# An antibody Fv against the strand edges of an alpha/beta fold hydrolase

A tyrosine on a strand near the target's N terminus sits in the middle of this site, within reach of both antibody chains. The target is an alpha/beta fold hydrolase from Enterobacteriaceae, possibly a single domain of it. Structures here are computed rather than measured, as is every judgment of whether a substitution helps, harms or leaves binding alone.

Target sequence: MNTIYERGASPFIPGFELRDVVLENGIMLRVAIGGSGAPLVMLHGHPQNHVTWRKVAPELAKYYTVILPDLRGYGDSSKPASDETHRPYSKRVMANDIVMLMNALQIQTFSFIGDG

Starting Fv: VH: EVQLVESGPALVKPTQTLTLTCSFSGFSLSTSGVDISWIRQPPGKALEWLALIVVGKIKDYITYSSSLKTRLTISKDTSKSQVVLTMTNMDPVDTATYYCARRRIVGGIVYRGFALWGRGTLVTVSS VL: QPVLTQPPSASGTPGQRVTISCSGSSSNIGKYLVSWYQQVPGTAPKLLIYGDNKRPSGVPDRFSGSKSATSASLAISGLQSEDEADYYCAADDDSQPLAYVFGGGTKLTVL

Predicted structure:
């Protein structure tokens, strides 16, 4: 079950729109989306947020549907507390968020660019 | 038709816990990605948003008004198509009409703004 | 306490244009979409404007919304006696994720 909230145009990335996507695991991700074509997900590094891509994303949007999430714990996305196991921020858990995000956006295959 | 109906007690004594139920018809929790909020309005005063539940397959997403979050609990009962709000330690200043409401959905996108409201239920808090 | 500030009252005569202001901050109106509600006393609020300036079906085009910086405005042209109601602005707010705040409301009197 997908819940995608309209947030309006990005104030920082021309031609991009903001969405808040509530994932099936109860995490909400803030996402900027723009362009058309094959899906391309761009993942920011620590301690950034999706706006780090602001200078390159508009050009890529000419060729791709560009998807720029704030990862959990960053930007305007959910910030669950860490515990002694650090599982809420493990690479596996954060990767699963991206899989759930793509499913929510009805995207089955995609390319990605990571920073870190 | 799609409808929301609030139910609960008309009168609550100070310090008691209020339980309100929002029942829906014409849509289901499993098919529409239900986003239900509670909003109240004291007589002659402004609207105040209280809580949100977004039903998830694995875990629900829940948010409370920051000023009232220690007194509020929102939950769902999928089998009954209901959302339940409880509010602890009621006080006469909590006298209000309580509404449940759902945001506007167009093409699978939820827009800011509550397009569907229940009729409201007046809760009076008095000895 | 309302987070968004509206004038407590407004008035106009039939046929006139009336505007109702809504003042917020960078943590709500400056960042998020604005909605407006009409409430006839004794009834639930009715969504009048969403997405800053969009009208649901059934809402006449004499109602319009606009936004600049951290303020929003509802305009009602061709004022009619049935427009006498309370009007509320609203937006998401950064106080909590997906939190929502309403203005204090404006009582519109049609003279």
């Amino acid at each position: 079950m997908n819940t995608i909230y309209e947030r309006g145009a990005s104030p920082f990335i021309p031609g991009f729109e903001l969405r808040d996507v509530v994932l099936e695991n109860g995490i909400m991700l803030r996402v900027a989306i723009g362009g058309s074509g094959a899906p391309l997900v761009m993942l920011h590094g620590h301690p950034q947020n999706h706006v780090t891509w602001r200078k390159v994303a508009p050009e890529l949007a000419k060729y791709y549907t560009v998807i720029l999430p704030d990862l959990r714990g960053y930007g305007d996305s959910s910030k669950p507390a860490s515990d002694e196991t650090h599982r809420p921020y493990s690479k596996r858990v954060m990767a699963n968020d991206i899989v759930m995000l793509m499913n929510a956006l009805q995207i089955q295959t995609f390319s990605f660019i990571g920073d870190g | 038709e799609v409808q929301l109906v609030e139910s609960g007690p008309a009168l609550v004594k100070p310090t008691q816990t209020l339980t309100l139920t929002c029942s829906f018809s014409g849509f289901s929790l499993s098919t529409s990605g239900v986003d239900i909020s509670w909003i109240r309005q004291p007589p002659g005063k402004a609207l105040e948003w209280l809580a949100l539940i977004v039903v998830g397959k694995i875990k629900d997403y829940i948010t409370y008004s920051s000023s009232l979050k220690t007194r509020l609990t929102i939950s769902k009962d999928t089998s009954k198509s209901q959302v339940v709000l409880t509010m602890t330690n009621m006080d006469p200043v909590d006298t209000a009409t309580y509404y449940c409401a759902r945001r506007r959905i167009v093409g699978g996108i939820v827009y800011r703004g509550f397009a569907l409201w229940g009729r409201g239920t007046l809760v009076t808090v008095s000895s | 306490q309302p987070v968004l500030t509206q004038p407590p009252s407004a008035s106009g005569t039939p046929g006139q244009r009336v505007t109702i202001s809504c003042s917020g901050s960078s943590s709500n109106i400056g960042k998020y979409l604005v909605s407006w509600y009409q409430q006839v006393p004794g009834t639930a609020p009715k969504l009048l404007i969403y997405g800053d300036n969009k009208r649901p079906s059934g809402v006449p085009d004499r109602f319009s919304g606009s936004k600049s910086a951290t303020s929003a405005s509802l305009a009602i042209s061709g004022l009619q006696s049935e427009d006498e109601a309370d009007y509320y602005c609203a937006a998401d707010d950064d106080s909590q994720p997906l939190a929502y705040v309403f203005g204090g409301g404006t009582k519109l009197t049609v003279l």

HC and LC mark the binder's heavy and light chains, and numbering runs sequentially along each chain. The baseline is the best design so far.

At the start, HC Val110 pairs its backbone with target Ile4 and Glu6, on either side of target Tyr5. HC Ile58 and Lys59 pair similarly with target Glu24. Salt bridges join HC Arg112 to target Asp20, LC Asp92 to target Arg7, and LC Lys31 to target Asp76.

## Target Tyr5 and the neighbouring surface

The first variant combines HC Leu52 to Glu, HC Tyr61 to Gly and LC Leu98 to Phe. Engineered into the baseline, these substitutions greatly loosen predicted binding. Both leucines lie against target Tyr5 in the baseline, HC Leu52 only lightly, while HC Tyr61 in CDR-H2 covers target Val22 and Met28. The variant cannot be placed reliably, so its contacts are unknown. Losing the aromatic cover or introducing a charge near the tyrosine could each be costly, but neither is tested alone.

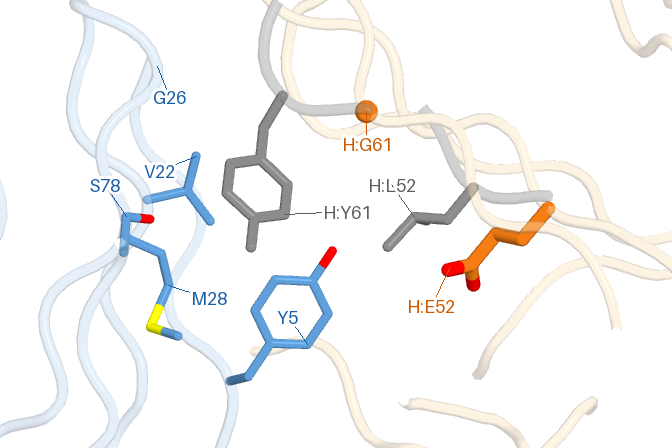
HC Tyr61 to Gly and HC Leu52 to Glu near target Tyr5, Val22 and Met28, with old side chains gray, new ones orange and target residues blue. In every panel, a dashed line is a polar contact in that particular model; the description keeps to bonds found in a majority of the models.

Owing to LC Leu98 to Lys, the modelled complex weakens sharply. The leucine in CDR-L3 rests against target Tyr5, whereas the lysine yields no dependable binding geometry. A likely explanation is that this position needs nonpolar surface and cannot repay the cost of stripping water from a charged amine.

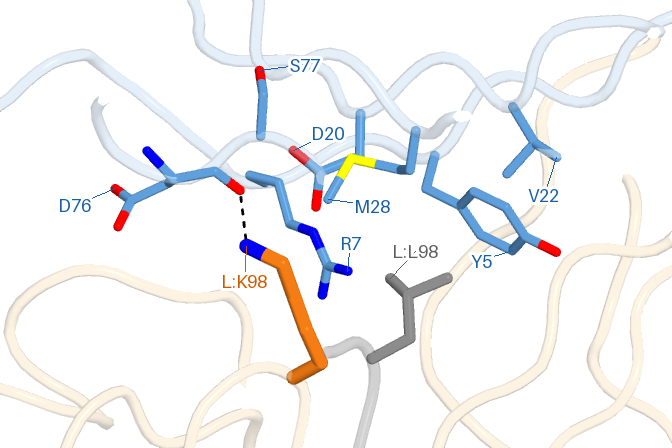
LC Leu98 to Lys among target Tyr5, Arg7, Asp20, Val22 and Met28.

The interaction made by the HC Asp60 to Tyr variant keeps roughly the predicted strength of the baseline. The aspartate in CDR-H2 only grazes target Gly26, and the tyrosine finds no lasting partner, so its ring apparently adds nothing. HC Val54 also loses contact with target Val22. The starting design remains the baseline.

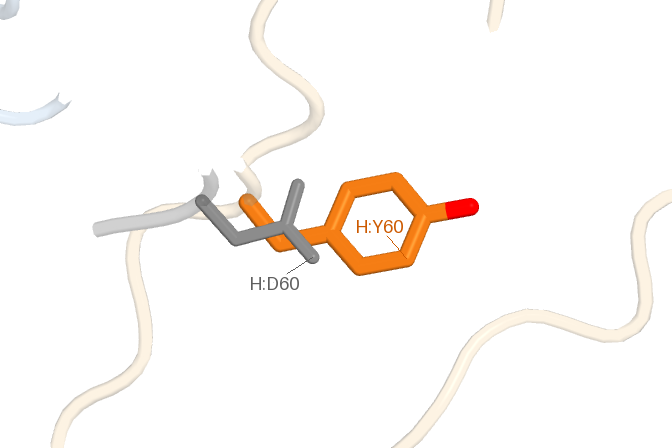
HC Asp60 to Tyr, with no target residue near enough to draw.

Introduced into the baseline, HC Asp35 to Asn tightens predicted binding. This CDR-H1 aspartate hydrogen bonds to target Tyr5, yet the asparagine merely brushes it. Elsewhere, HC Lys59 gains backbone pairing with target Gly26, and HC Ile105 and Val110 reach target Asn2. HC Val54 leaves target Thr3, and HC Arg112 leaves target Tyr5. The neutral amide may be cheaper to bury and may let the loops settle differently, outweighing the lost bond. HC Asn35 is carried forward.

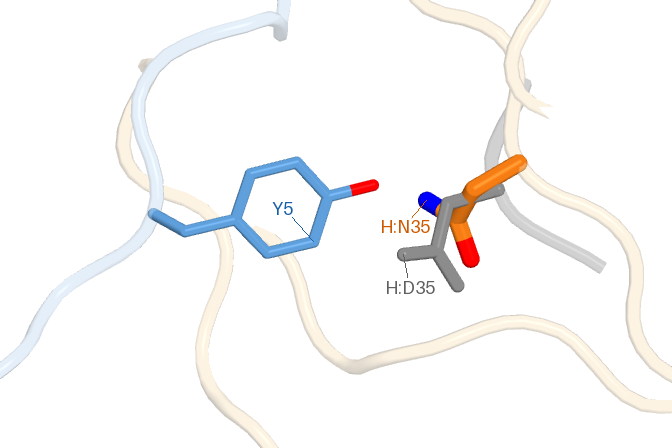
HC Asp35 to Asn beside target Tyr5.

## The target's N terminus and Glu24 loop

With HC Ser32 to Gln, HC Val54 to Met and HC Val110 to Ile together, the complex is predicted to weaken greatly. In the baseline, the serine skims target Met1 and Thr3, HC Val54 meets target Val22, and HC Val110 fits against target Asn2 and Tyr5. No trustworthy arrangement emerges for the variant. Every replacement is larger, so crowding is plausible, though its source is unresolved.

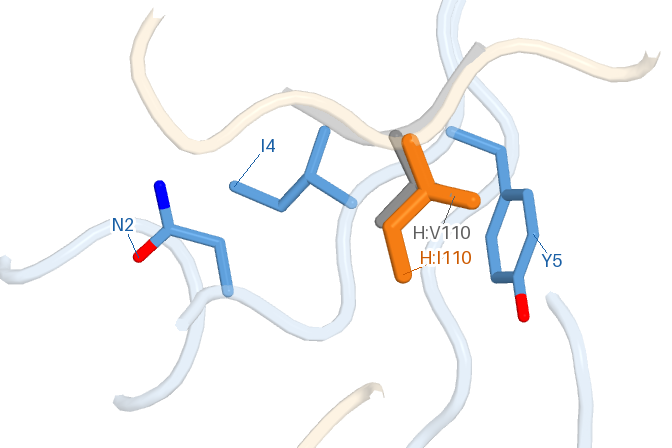
HC Val110 to Ile beside target Asn2, Ile4 and Tyr5.

The variant with HC Ile58 to Gly, HC Asp60 to Glu and LC Tyr32 to His loses much predicted strength against the baseline. The histidine keeps the tyrosine's contact with target Arg7 and adds a hydrogen bond to it, while HC Ser32 and Asn35 gain bonds to target Asn2 and Tyr5, respectively. However, the glycine gives up backbone pairing with target Glu24, HC Lys59 releases target Gly26, and the glutamate finds no stable partner. Glycine's flexibility may unsettle CDR-H2, although the combination prevents assigning blame.

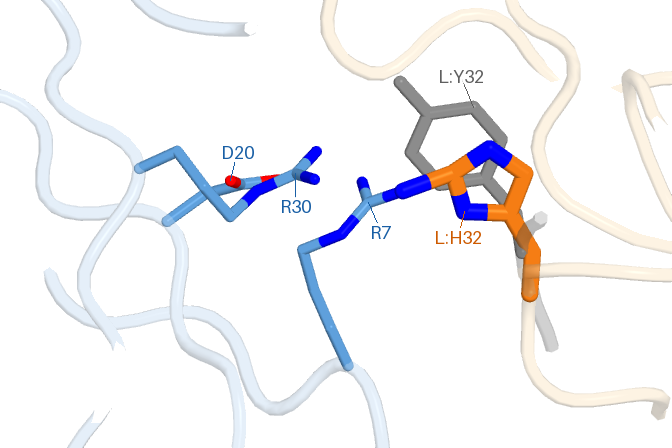
LC Tyr32 to His with target Arg7, Asp20 and Arg30.

Built into the baseline, HC Ser32 to Tyr preserves predicted binding. The serine's faint contacts with target Met1 and Thr3 give way to a ring lying against target Glu24. This CDR-H1 position seems to have room for bulk without rewarding it, and serine stays.

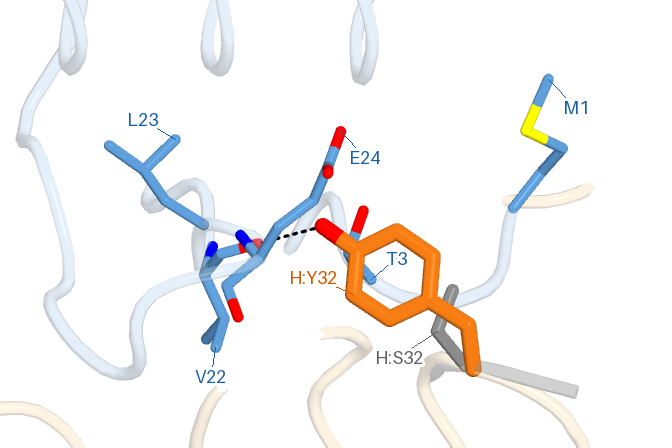
HC Ser32 to Tyr near target Met1, Thr3 and Glu24.

After HC Ile58 to Leu, the modelled complex holds about as well as before. Both residues make backbone hydrogen bonds with target Glu24, suggesting that side-chain branching matters little while the main chain stays in register. Isoleucine is retained.

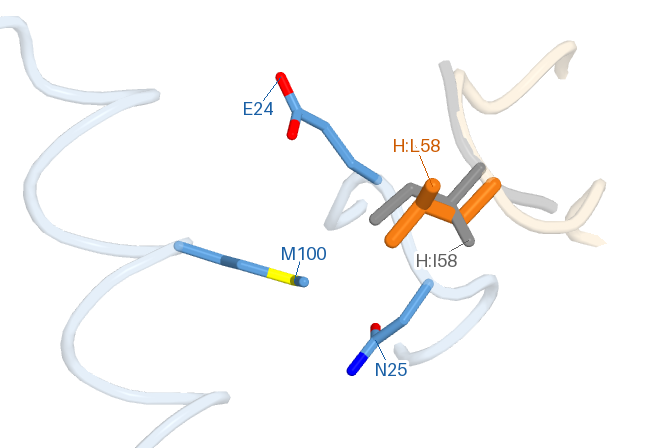
HC Ile58 to Leu near target Glu24, Asn25 and Met100.

The HC Lys59 to Asn variant keeps the baseline's predicted strength. Backbone pairing with target Glu24 and Gly26 persists, as does contact with target Asn25, whose backbone now also hydrogen bonds to the asparagine. That bond may simply replace one to water. The baseline keeps lysine.

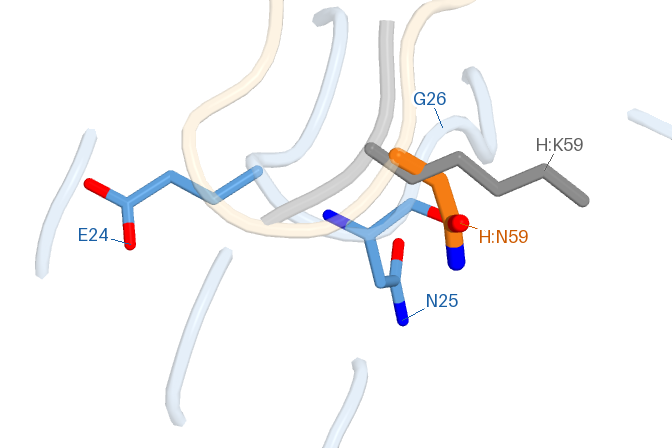
HC Lys59 to Asn alongside target Glu24, Asn25 and Gly26.

## The strands bearing target Tyr5 and Val22

Engineered into the baseline, LC Leu98 to Trp leaves predicted binding about the same. Where leucine meets only target Tyr5, the indole also spans target Asp20, Val22 and Met28 and hydrogen bonds to the aspartate. LC Asp92 regains a salt bridge to target Arg7, while LC Lys31 loses its bridge to target Asp76, so gains and losses may cancel. Set beside the lysine result, this suggests that the position tolerates bulk better than positive charge. Leucine stays.

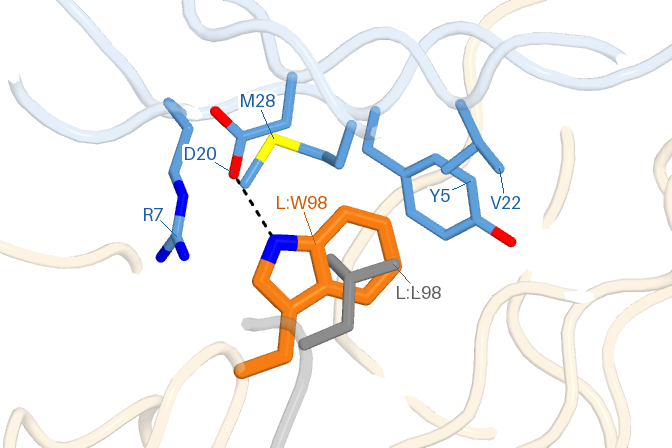
LC Leu98 to Trp with target Tyr5, Arg7, Asp20, Val22 and Met28.

Owing to HC Gly56 to Gln, HC Ile109 to Leu and LC Ala99 to Leu, the modelled complex strengthens. Glycine scarcely reaches target Glu24, whereas glutamine lies along target Val22, Leu23 and Glu24 and hydrogen bonds to the valine and leucine backbones. An amide suits exposed backbone because it can both donate and accept hydrogen bonds.

HC Leu109 keeps the isoleucine's contacts with target Ile4 and Glu6 and extends to target Arg19. LC position 99 has no persistent target contact in either form. HC Arg112 returns to target Tyr5, and HC Lys57 leaves target Glu24. The glutamine offers the most visible explanation, but no variant isolates it. All three substitutions enter the baseline.

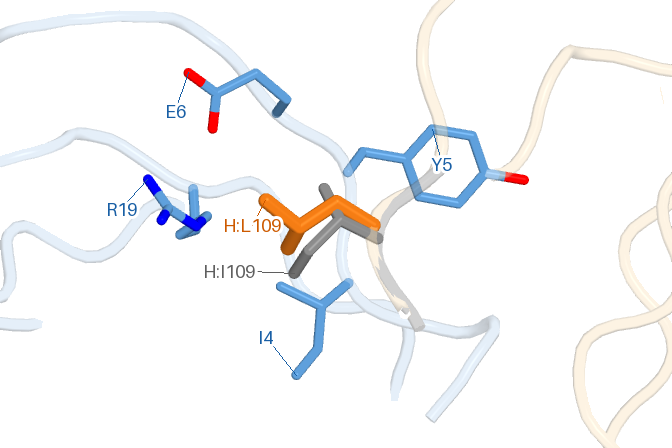
HC Ile109 to Leu with target Ile4, Tyr5, Glu6 and Arg19.

## CDR-H3 along the target's first strand

The interaction made by the HC Ile105 to Val variant matches the new baseline in predicted strength. Either side chain contacts target Asn2, so the extra carbon appears dispensable. Isoleucine remains.

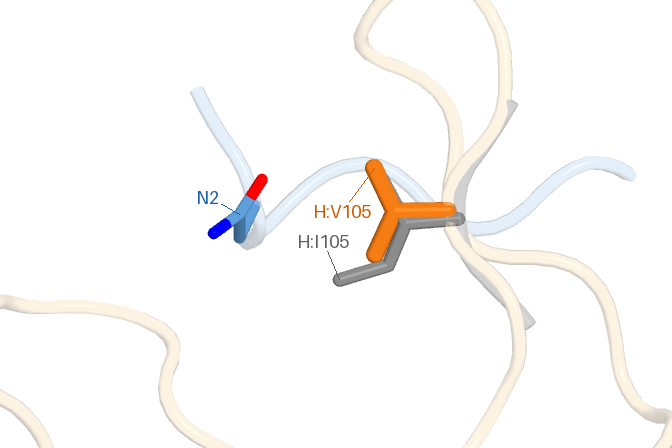
HC Ile105 to Val beside target Asn2.

Placed in the baseline, HC Ala115 to Gly preserves computed binding. Neither residue engages the target consistently, and the loop seems to tolerate losing this methyl group. The substitution is not carried forward.

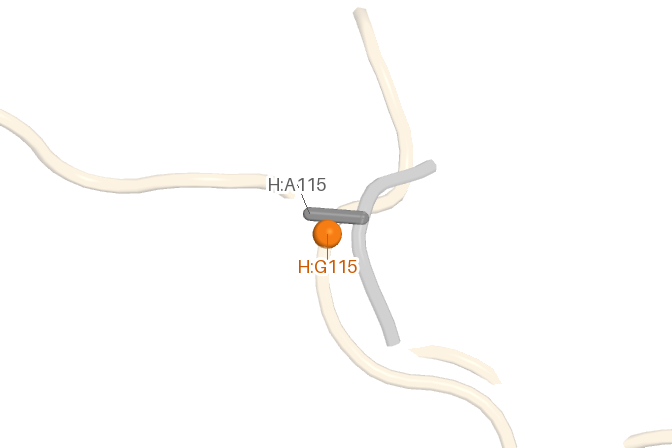
HC Ala115 to Gly, with no target residue within drawing range.

Owing to HC Val110 to Ser, the predicted complex weakens greatly. Serine retains backbone pairing with target Ile4 and Glu6, still touches target Tyr5, and trades packing against target Asn2 for a hydrogen bond to its backbone. Meanwhile, HC Leu109 loses contact with target Glu6, and HC Arg112 with target Tyr5. Valine's branched, nonpolar side chain probably supports the strand shape and nearby packing in a way that a hydroxyl cannot.

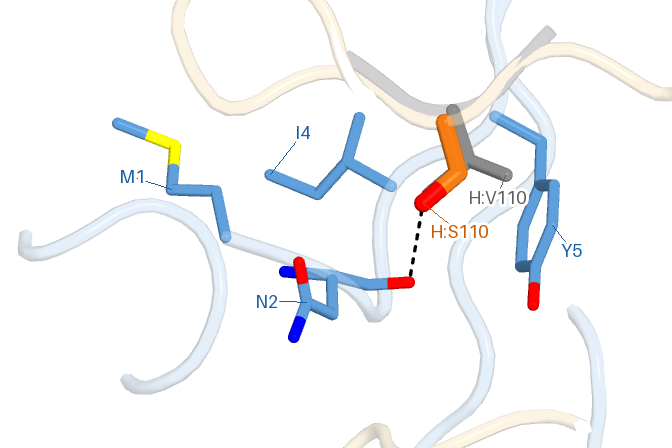
HC Val110 to Ser with target Met1, Asn2, Ile4 and Tyr5.

## CDR-H1, CDR-H2 and CDR-L1

The variant combining HC Asn35 to Met, HC Ile58 to Lys and LC Lys31 to Asn falls far below the baseline in predicted strength. Methionine, like asparagine, only skims target Tyr5. HC Lys58 keeps backbone pairing with target Glu24, but its packing shifts from that residue to target Met100. LC Asn31 removes a positive charge near target Arg7 and Arg30 and forfeits the salt bridge to target Asp76. HC Gln56 also loses its hydrogen bonds to target Val22 and Leu23, and HC Arg112 parts from target Tyr5. Any of these losses could contribute, and the baseline stands.

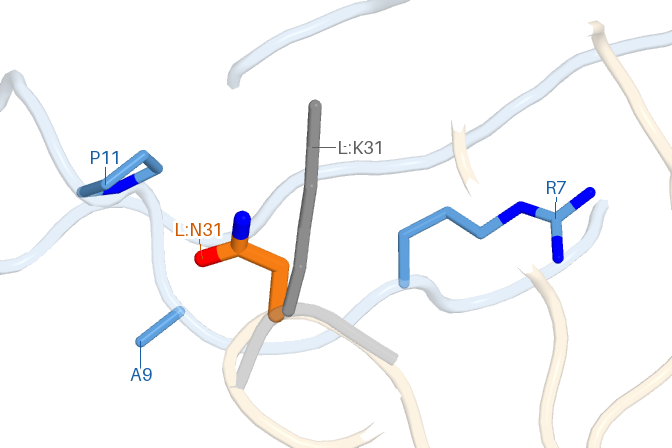
LC Lys31 to Asn near target Arg7, Ala9 and Pro11, with the old binder laid onto the new pose.

## The interface as a whole

The best design carries HC Asp35 to Asn, HC Gly56 to Gln, HC Ile109 to Leu and LC Ala99 to Leu. It is predicted to bind far better than the start, with a confidently modelled interface.

Final Fv: VH: EVQLVESGPALVKPTQTLTLTCSFSGFSLSTSGVNISWIRQPPGKALEWLALIVVQKIKDYITYSSSLKTRLTISKDTSKSQVVLTMTNMDPVDTATYYCARRRIVGGLVYRGFALWGRGTLVTVSS VL: QPVLTQPPSASGTPGQRVTISCSGSSSNIGKYLVSWYQQVPGTAPKLLIYGDNKRPSGVPDRFSGSKSATSASLAISGLQSEDEADYYCAADDDSQPLLYVFGGGTKLTVL

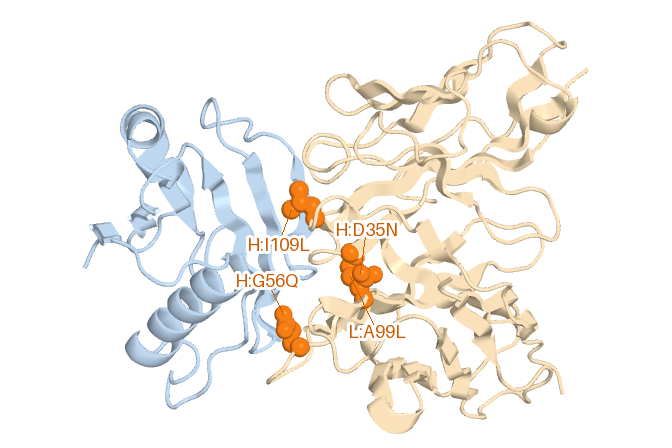
The final complex, with the target pale blue, the binder pale orange and side chains that differ from the start as orange spheres.

The predictions favor a binder that pairs with exposed target backbone, through HC position 110 at target Ile4 and Glu6 and through HC positions 58 and 59 at the target's Glu24 loop. Single substitutions support valine over serine at HC 110, neutral asparagine over aspartate at HC 35, and a hydrophobic leucine or tryptophan at LC 98. Isoleucine and leucine serve equally at HC 58, as do lysine and asparagine at HC 59.

HC Gln56, HC Leu109 and LC Leu99 are favored as a set. The best model also retains aromatic HC Tyr61 over target Val22 and Met28, HC Arg112 against target Asp20, and LC Lys31 against target Asp76, though none is tested alone.

The predictions argue against lysine at LC 98 and a small polar residue at HC 110. Less certainly, they disfavor glycine at HC 58 or 61 and added bulk at HC 54 and 110. They give no reason to trade backbone pairing or snug nonpolar packing for an extra hydrogen bond.